Student: The target is a DUF551 domain-containing protein from Acinetobacter.

Target sequence: MDIKEVVKTAILRNSHEWGDEQAEAVLKAINEAGFLVVPAKAQAVPEWISVEDSLPKKNANVLLNVVARRRGKPFSCIGFYSVEPDDEPCFILDDNFTILKGVTHWMPLPDAPQEPAND

Starting minibinder: SSRRERERRALEARIRNLLETFLGAYVRAAGVPVDEERADRLITRRVKLVRHVPEERIVGKAQKVARALFDALTA

Backbone model:
């Protein structure tokens, strides 16, 4: 359902209402159509992205979901999508640069915590 | 530029030497033969990846990478 059409229809159906009542009717129509209105900051948390839908920026560390055939359960690891001119593109484990098979989804990493280095 | 390319080649040569040194130590300690041609191909690909690692992490990363290559070569 197109959210613009939902909003447009609610506005037109309540065109003789006063501001608060019309706004409330629009919000109700949005919710009834299956949309959740939240502050933009609350939607900053990324969701799992299927590798079939998009691939991460090459060489950027991301969280990977991996389904190993022998284990049957997904596990997560940090890795990146490697694109080198003479090699097949693949996902690489950040820890030891092992080539990962069975990567299904990825997600951007959150910003690192701000802690001083104690060297 | 040709300077940037020379610096890249020098870095890759250093990384290859690190990988060969660590892998050699693992092979010597285990006392098993490894397919040297396969080892060379695996090392060559990993050099391309390790060159992107920050300088202060290169040695530690190379050691972990060589360990993983040893495991793959002896499985």
């Amino acid at each position: 359902m197109d959210i613009k059409e939902v909003v447009k229809t609610a506005i037109l159906r309540n065109s003789h209402e006063w501001g608060d009542e019309q706004a409330e009717a629009v919000l109700k129509a949005i919710n009834e159509a299956g949309f959740l209105v939240v502050p933009a900051k609350a939607q900053a948390v990324p969701e799992w992205i299927s590798v079939e839908d998009s691939l991460p920026k090459k060489n950027a560390n991301v969280l990977l979901n991996v389904v190993a055939r022998r284990r049957g359960k997904p596990f997560s690891c940090i890795g990146f999508y490697s694109v080198e001119p003479d090699d097949e593109p693949c996902f690489i484990l950040d820890d030891n640069f092992t080539i990962l098979k069975g990567v299904t989804h990825w997600m951007p990493l959150p910003d690192a915590p701000q802690e001083p280095a104690n060297d | 530029s040709s300077r940037r390319e020379r610096e890249r080649r020098a870095l890759e040569a250093r990384i290859r030497n690190l990988l060969e040194t660590f892998l050699g130590a693992y092979v010597r300690a285990a006392g098993v033969p490894v397919d040297e041609e396969r080892a060379d191909r695996l090392i060559t690909r990993r050099v391309k990846l390790v060159r992107h690692v920050p300088e202060e992490r290169i040695v530690g990363k190379a050691q972990k990478v060589a360990r993983a290559l040893f495991d793959a070569l002896t499985a």

None of these binders has been made or tested, so every structure and binding effect is a prediction. What does Y26F do to the binder?

Tutor: It is predicted to improve binding. The replacement removes a hydroxyl in helix 1, but neither ring keeps steady contact with the target, so the contacts don't explain the gain. This variant becomes the parent sequence, the one we edit and compare against.

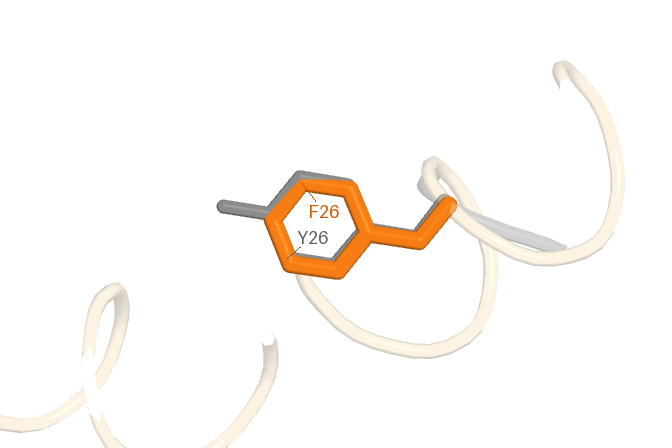
Y26F, with the old side chain gray and the new one orange; target residues, blue in close-ups, are too distant to appear. Only one of the repeated predictions is pictured each time, with dashes for its possible hydrogen bonds; some don't hold up in repeat predictions, and the text doesn't count them.

Student: What about K48R/A68L?

Tutor: This pair is predicted to impair binding severely. In the parent sequence, K48 in helix 2 touches the target's E84, hydrogen-bonds to its P85 backbone and forms a salt bridge with its D87. A68 in helix 3 rests against target N96. The variant has no reliable bound pose. Either larger side chain may fit poorly, but their effects can't be separated.

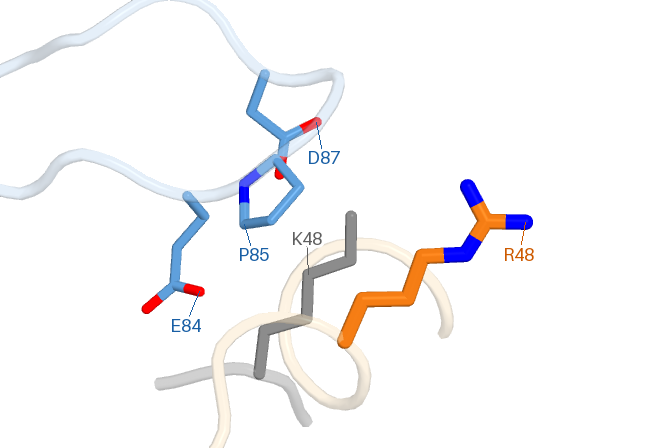
K48R overlaid on the parent's pose, with target E84, P85 and D87.

Student: And R51N alone?

Tutor: It underperforms badly in silico. R51 in helix 2 forms a salt bridge with target E84, whereas the shorter, neutral asparagine finds no lasting partner. Binder H52 also loses its hydrogen bond to E84, and binder R46 its packing against target I99, although binder L49 gains contact with target F80. The charge pair probably helps seat the whole helix.

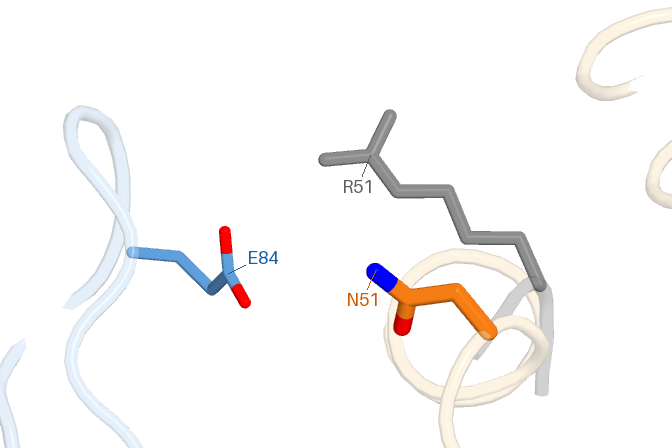
R51N beside target E84.

Student: How does R45E/L49H/A68G fare?

Tutor: It is predicted to be very harmful. Binder R45 lies against target D87 and I99, with a salt bridge to D87 and a hydrogen bond to the target's E88 backbone. L49, also in helix 2, covers target I92 and F97, while binder A68 meets target N96. The variant cannot be placed with confidence. Plausibly glutamate repels D87, histidine suits the oily patch poorly, or glycine loosens helix 3.

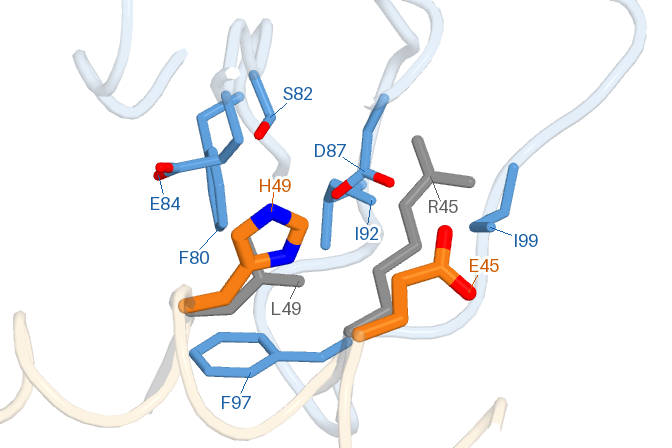
R45E and L49H overlaid on the parent's pose, near target D87, I92, F97 and I99.

Student: What happens with V34I/R45F/V50F?

Tutor: This variant outperforms the parent sequence in silico and takes its place. F45 gives up arginine's salt bridge and hydrogen bond, but keeps contact with target D87 and I99 and adds the target's strand residues C90 and I92. F50 sits against target F97, as valine does, and loop position 34 has no steady contact either way. Binder H52 trades its bond to target E84 for packing against target N59, and binder K61 gains a salt bridge with target D94. Broader nonpolar contact may explain the gain, though no replacement is isolated.

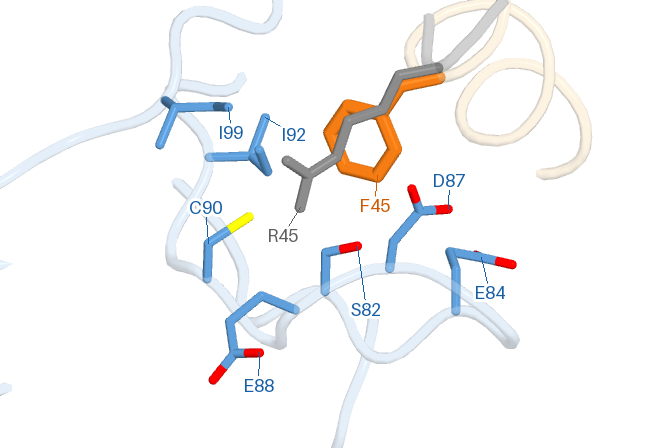
R45F among target D87, E88, C90, I92 and I99.

Student: What does A75Q do?

Tutor: It is predicted to be harmless, with no clear benefit. Neither alanine nor glutamine at the binder's last position engages the target steadily. The parent sequence keeps A75.

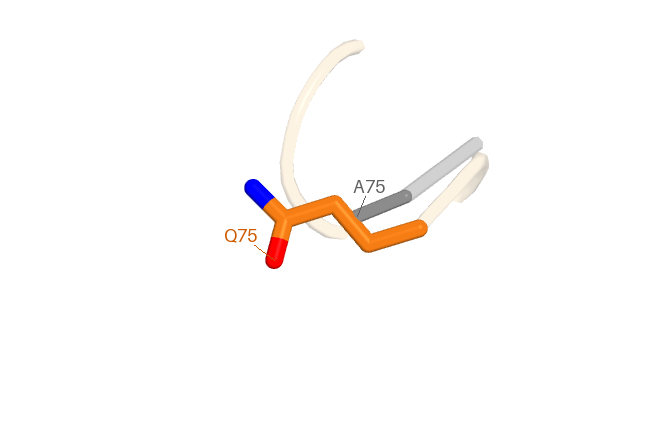
A75Q, with no target residue near enough to draw.

Student: And F45Y/R46E?

Tutor: Together they are predicted to impair binding greatly, and no convincing complex emerges. In the parent sequence, R46 in helix 2 hydrogen-bonds to the target's F97 backbone and lies along its F97 and I99. A glutamate side chain cannot donate that bond and brings negative charge toward an acidic surface. Tyrosine may also push a hydroxyl against target C90 and I92. Either could be responsible.

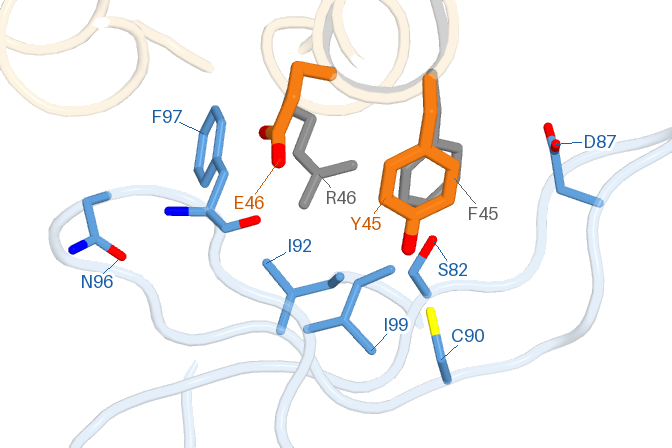
F45Y and R46E overlaid on the parent's pose, with target C90, I92, F97 and I99.

Student: What about K61G?

Tutor: That replacement is predicted to be very harmful by itself. From helix 3, K61 hydrogen-bonds to the backbone of target D94 and D95, pairs with the charge of D94 and leans on target F97. Glycine has no side chain to do any of this and may weaken the helix too, which could explain why the pose becomes uncertain.

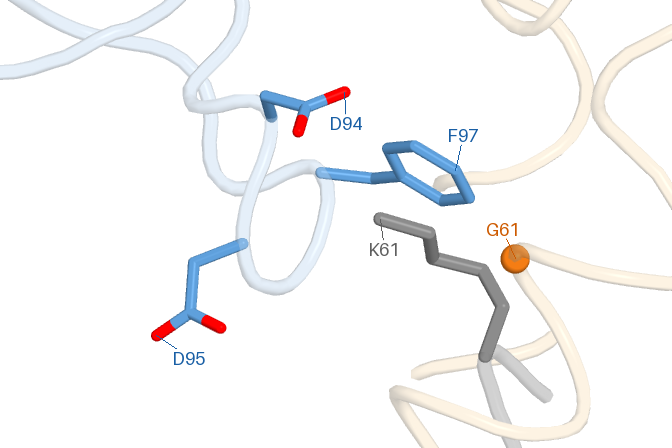
K61G with target D94, D95 and F97.

Student: How does F50Y/R51H/V65Y compare?

Tutor: It underperforms by a wide margin in silico, with no dependable pose. In the parent sequence, F50 and helix 3's V65 both touch target F97, V65 also meets target N96, and R51 pairs with target E84. The tyrosines may crowd the target's loop, and the mostly neutral histidine probably forfeits the salt bridge.

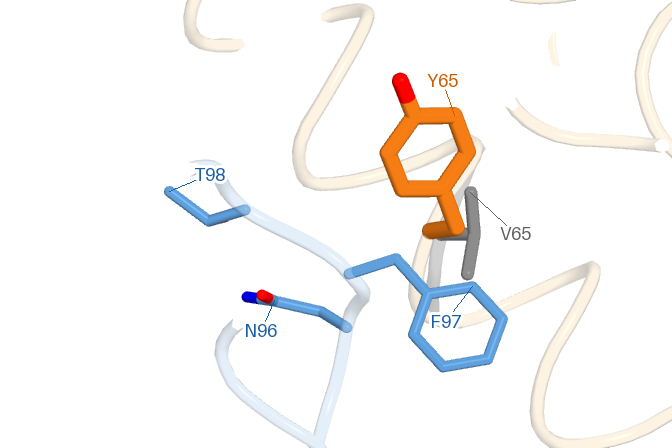
V65Y overlaid on the parent's pose, beside target N96, F97 and T98.

Student: And F45H/H52D?

Tutor: This variant is predicted to impair binding. H45 still touches target D87 and I99 but loses target C90 and I92, while D52, at the end of helix 2, loses histidine's contact with target N59. The smaller, more polar ring at 45 may cover the strands less well, though aspartate could share the blame.

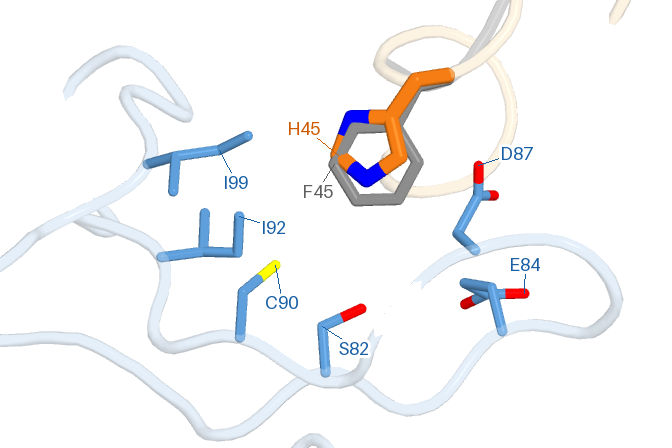
F45H among target D87, C90, I92 and I99.

Student: What comes of L42M/Q63E?

Tutor: The pair is predicted to be helpful, and both replacements join the parent sequence. Position 42 in helix 2 and position 63 in helix 3 make no persistent target contact before or after, so the contacts leave this gain unexplained.

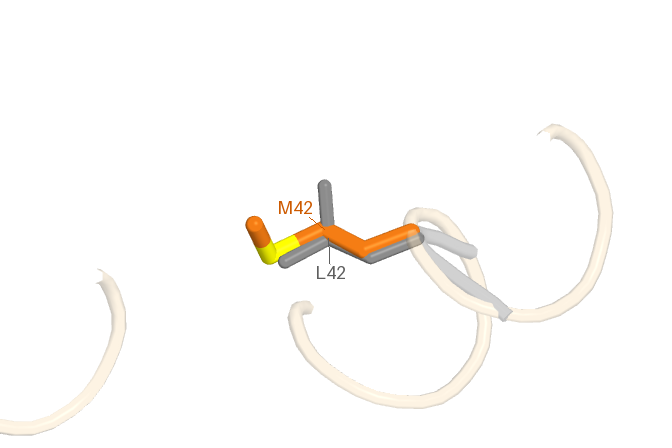
L42M, with no target residue close enough to show.

Student: What about K48V/K61D/V65M?

Tutor: It is predicted to impair binding sharply, leaving the binder's placement unresolved. The replacements remove the lysines that pair with target D87 and D94, and aspartate at 61 probably repels the target's acidic loop. Methionine may also fit less neatly than valine against target N96 and F97. Their individual shares are unknown.

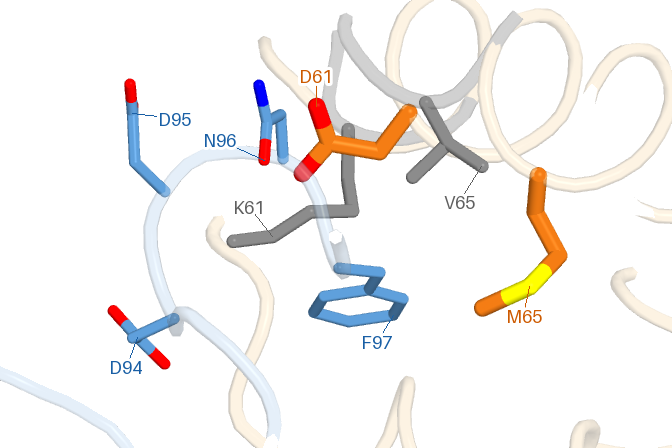
K61D and V65M with target D94, D95, N96 and F97.

Student: How does R46K/K61R do?

Tutor: In silico it underperforms heavily, and no trustworthy pose results, although both charges are preserved. Binder R46 bonds to the target's backbone at F97, and binder K61 does so at D94 and D95. Such bonds depend on reach and geometry, so at least one position seems to need more than a positive charge.

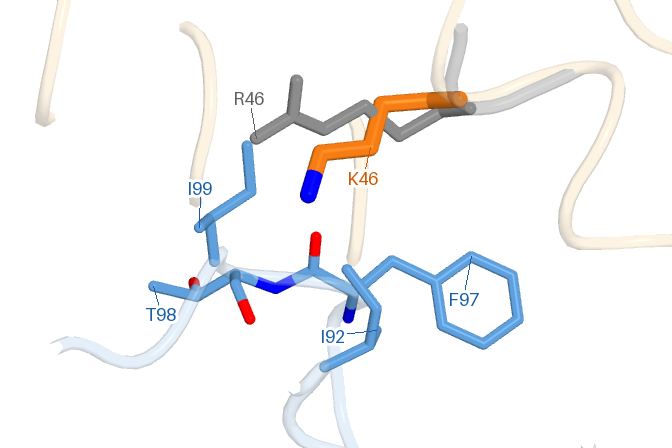
R46K overlaid on the parent's pose, with target I92, F97, T98 and I99.

Student: And K64N?

Tutor: It is predicted to leave binding about the same. In helix 3, asparagine exchanges lysine's salt bridge with target D95 for a hydrogen bond and still touches target N96. Binder H52 gains a hydrogen bond to target N59, while binder K61 loses its bond to the target's D95 backbone. These changes may roughly cancel. The parent sequence retains K64.

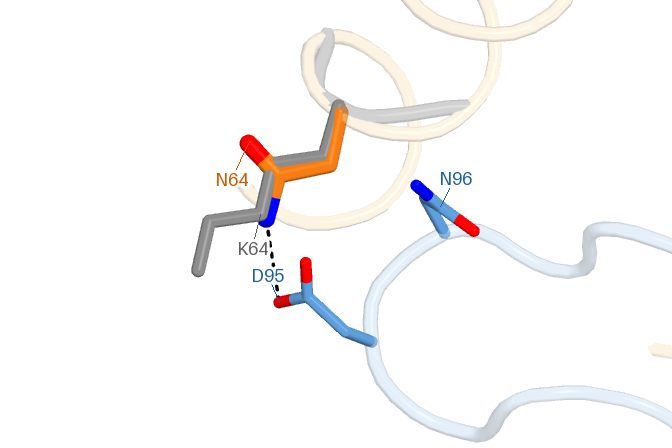
K64N beside target D95 and N96.

Student: What does F50W do?

Tutor: Tryptophan here is predicted to be very harmful. F50 rests against target F97, but the variant has no credible docked arrangement. Since valine and phenylalanine both make this contact, the double ring is probably too bulky.

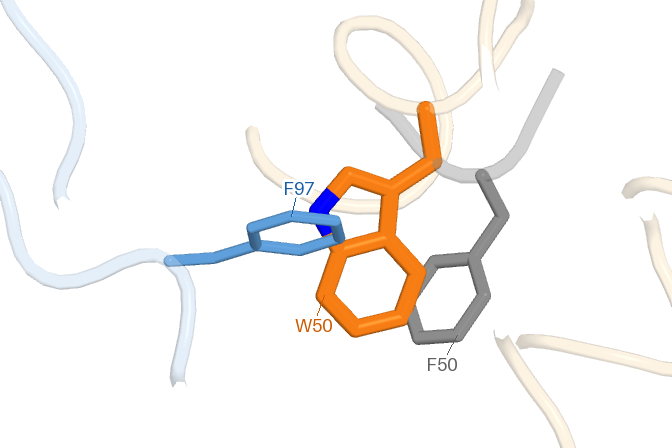
F50W overlaid on the parent's pose, next to target F97.

Student: And F50Y/K61G/A68S?

Tutor: This variant underperforms drastically in silico, with no reliable pose. It adds hydroxyls where binder F50 meets target F97 and binder A68 meets target N96, and removes the lysine that holds target D94 and D95. K61G is already very harmful alone in the predictions, so we learn little about the other two.

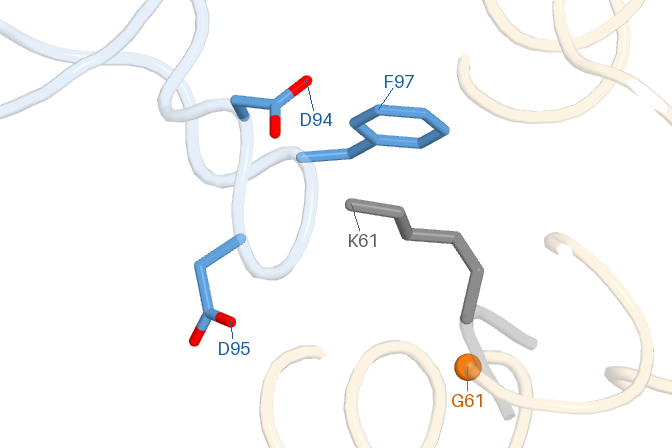
K61G overlaid on the parent's pose, with target D94, D95 and F97.

Student: Which design is best overall?

Tutor: The one carrying Y26F/V34I/L42M/R45F/V50F/Q63E. It far outperforms the starting binder in silico, and its interface is predicted with confidence.

Final sequence: SSRRERERRALEARIRNLLETFLGAFVRAAGVPIDEERADRMITFRVKLFRHVPEERIVGKAEKVARALFDALTA

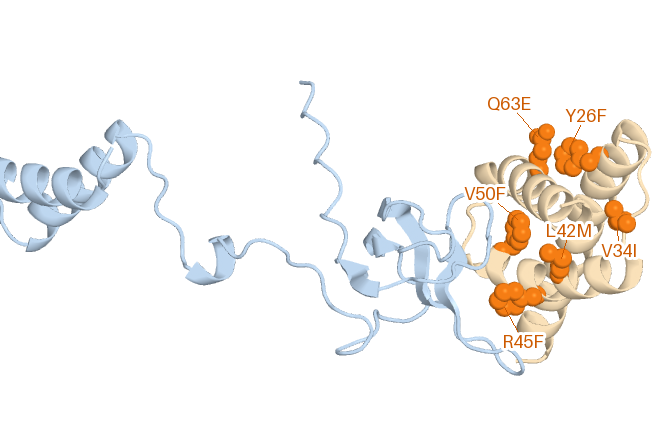
The final complex, with the target pale blue, the binder pale orange and side chains that differ from the start as orange spheres.

Student: So what does this target want from a binder?

Tutor: The predictions favor a nonpolar center edged with positive charges, presented by helices 2 and 3. Binder F45 covers target C90, I92 and I99, and binder L49 covers target F80, I92 and F97. The binder's F50, V53 and V65 also gather around F97, while its small A68 meets target N96 and its H52 meets target N59.

Around that center, they favor lysine at 61 for the target's D94 and D95 and arginine at 51 for its E84, each supported by a single replacement. Binder R46, bonded to the target's F97 backbone, and binder K48, paired with its D87, also look worth keeping, though that evidence comes from combined replacements. Position 64 accepts lysine or asparagine.

The predictions argue against tryptophan at 50 and against stripping the charged side chains from 51 or 61. Less directly, they disfavor acidic residues at 45, 46, 52 or 61, extra bulk at 65 or 68, and treating lysine and arginine as interchangeable.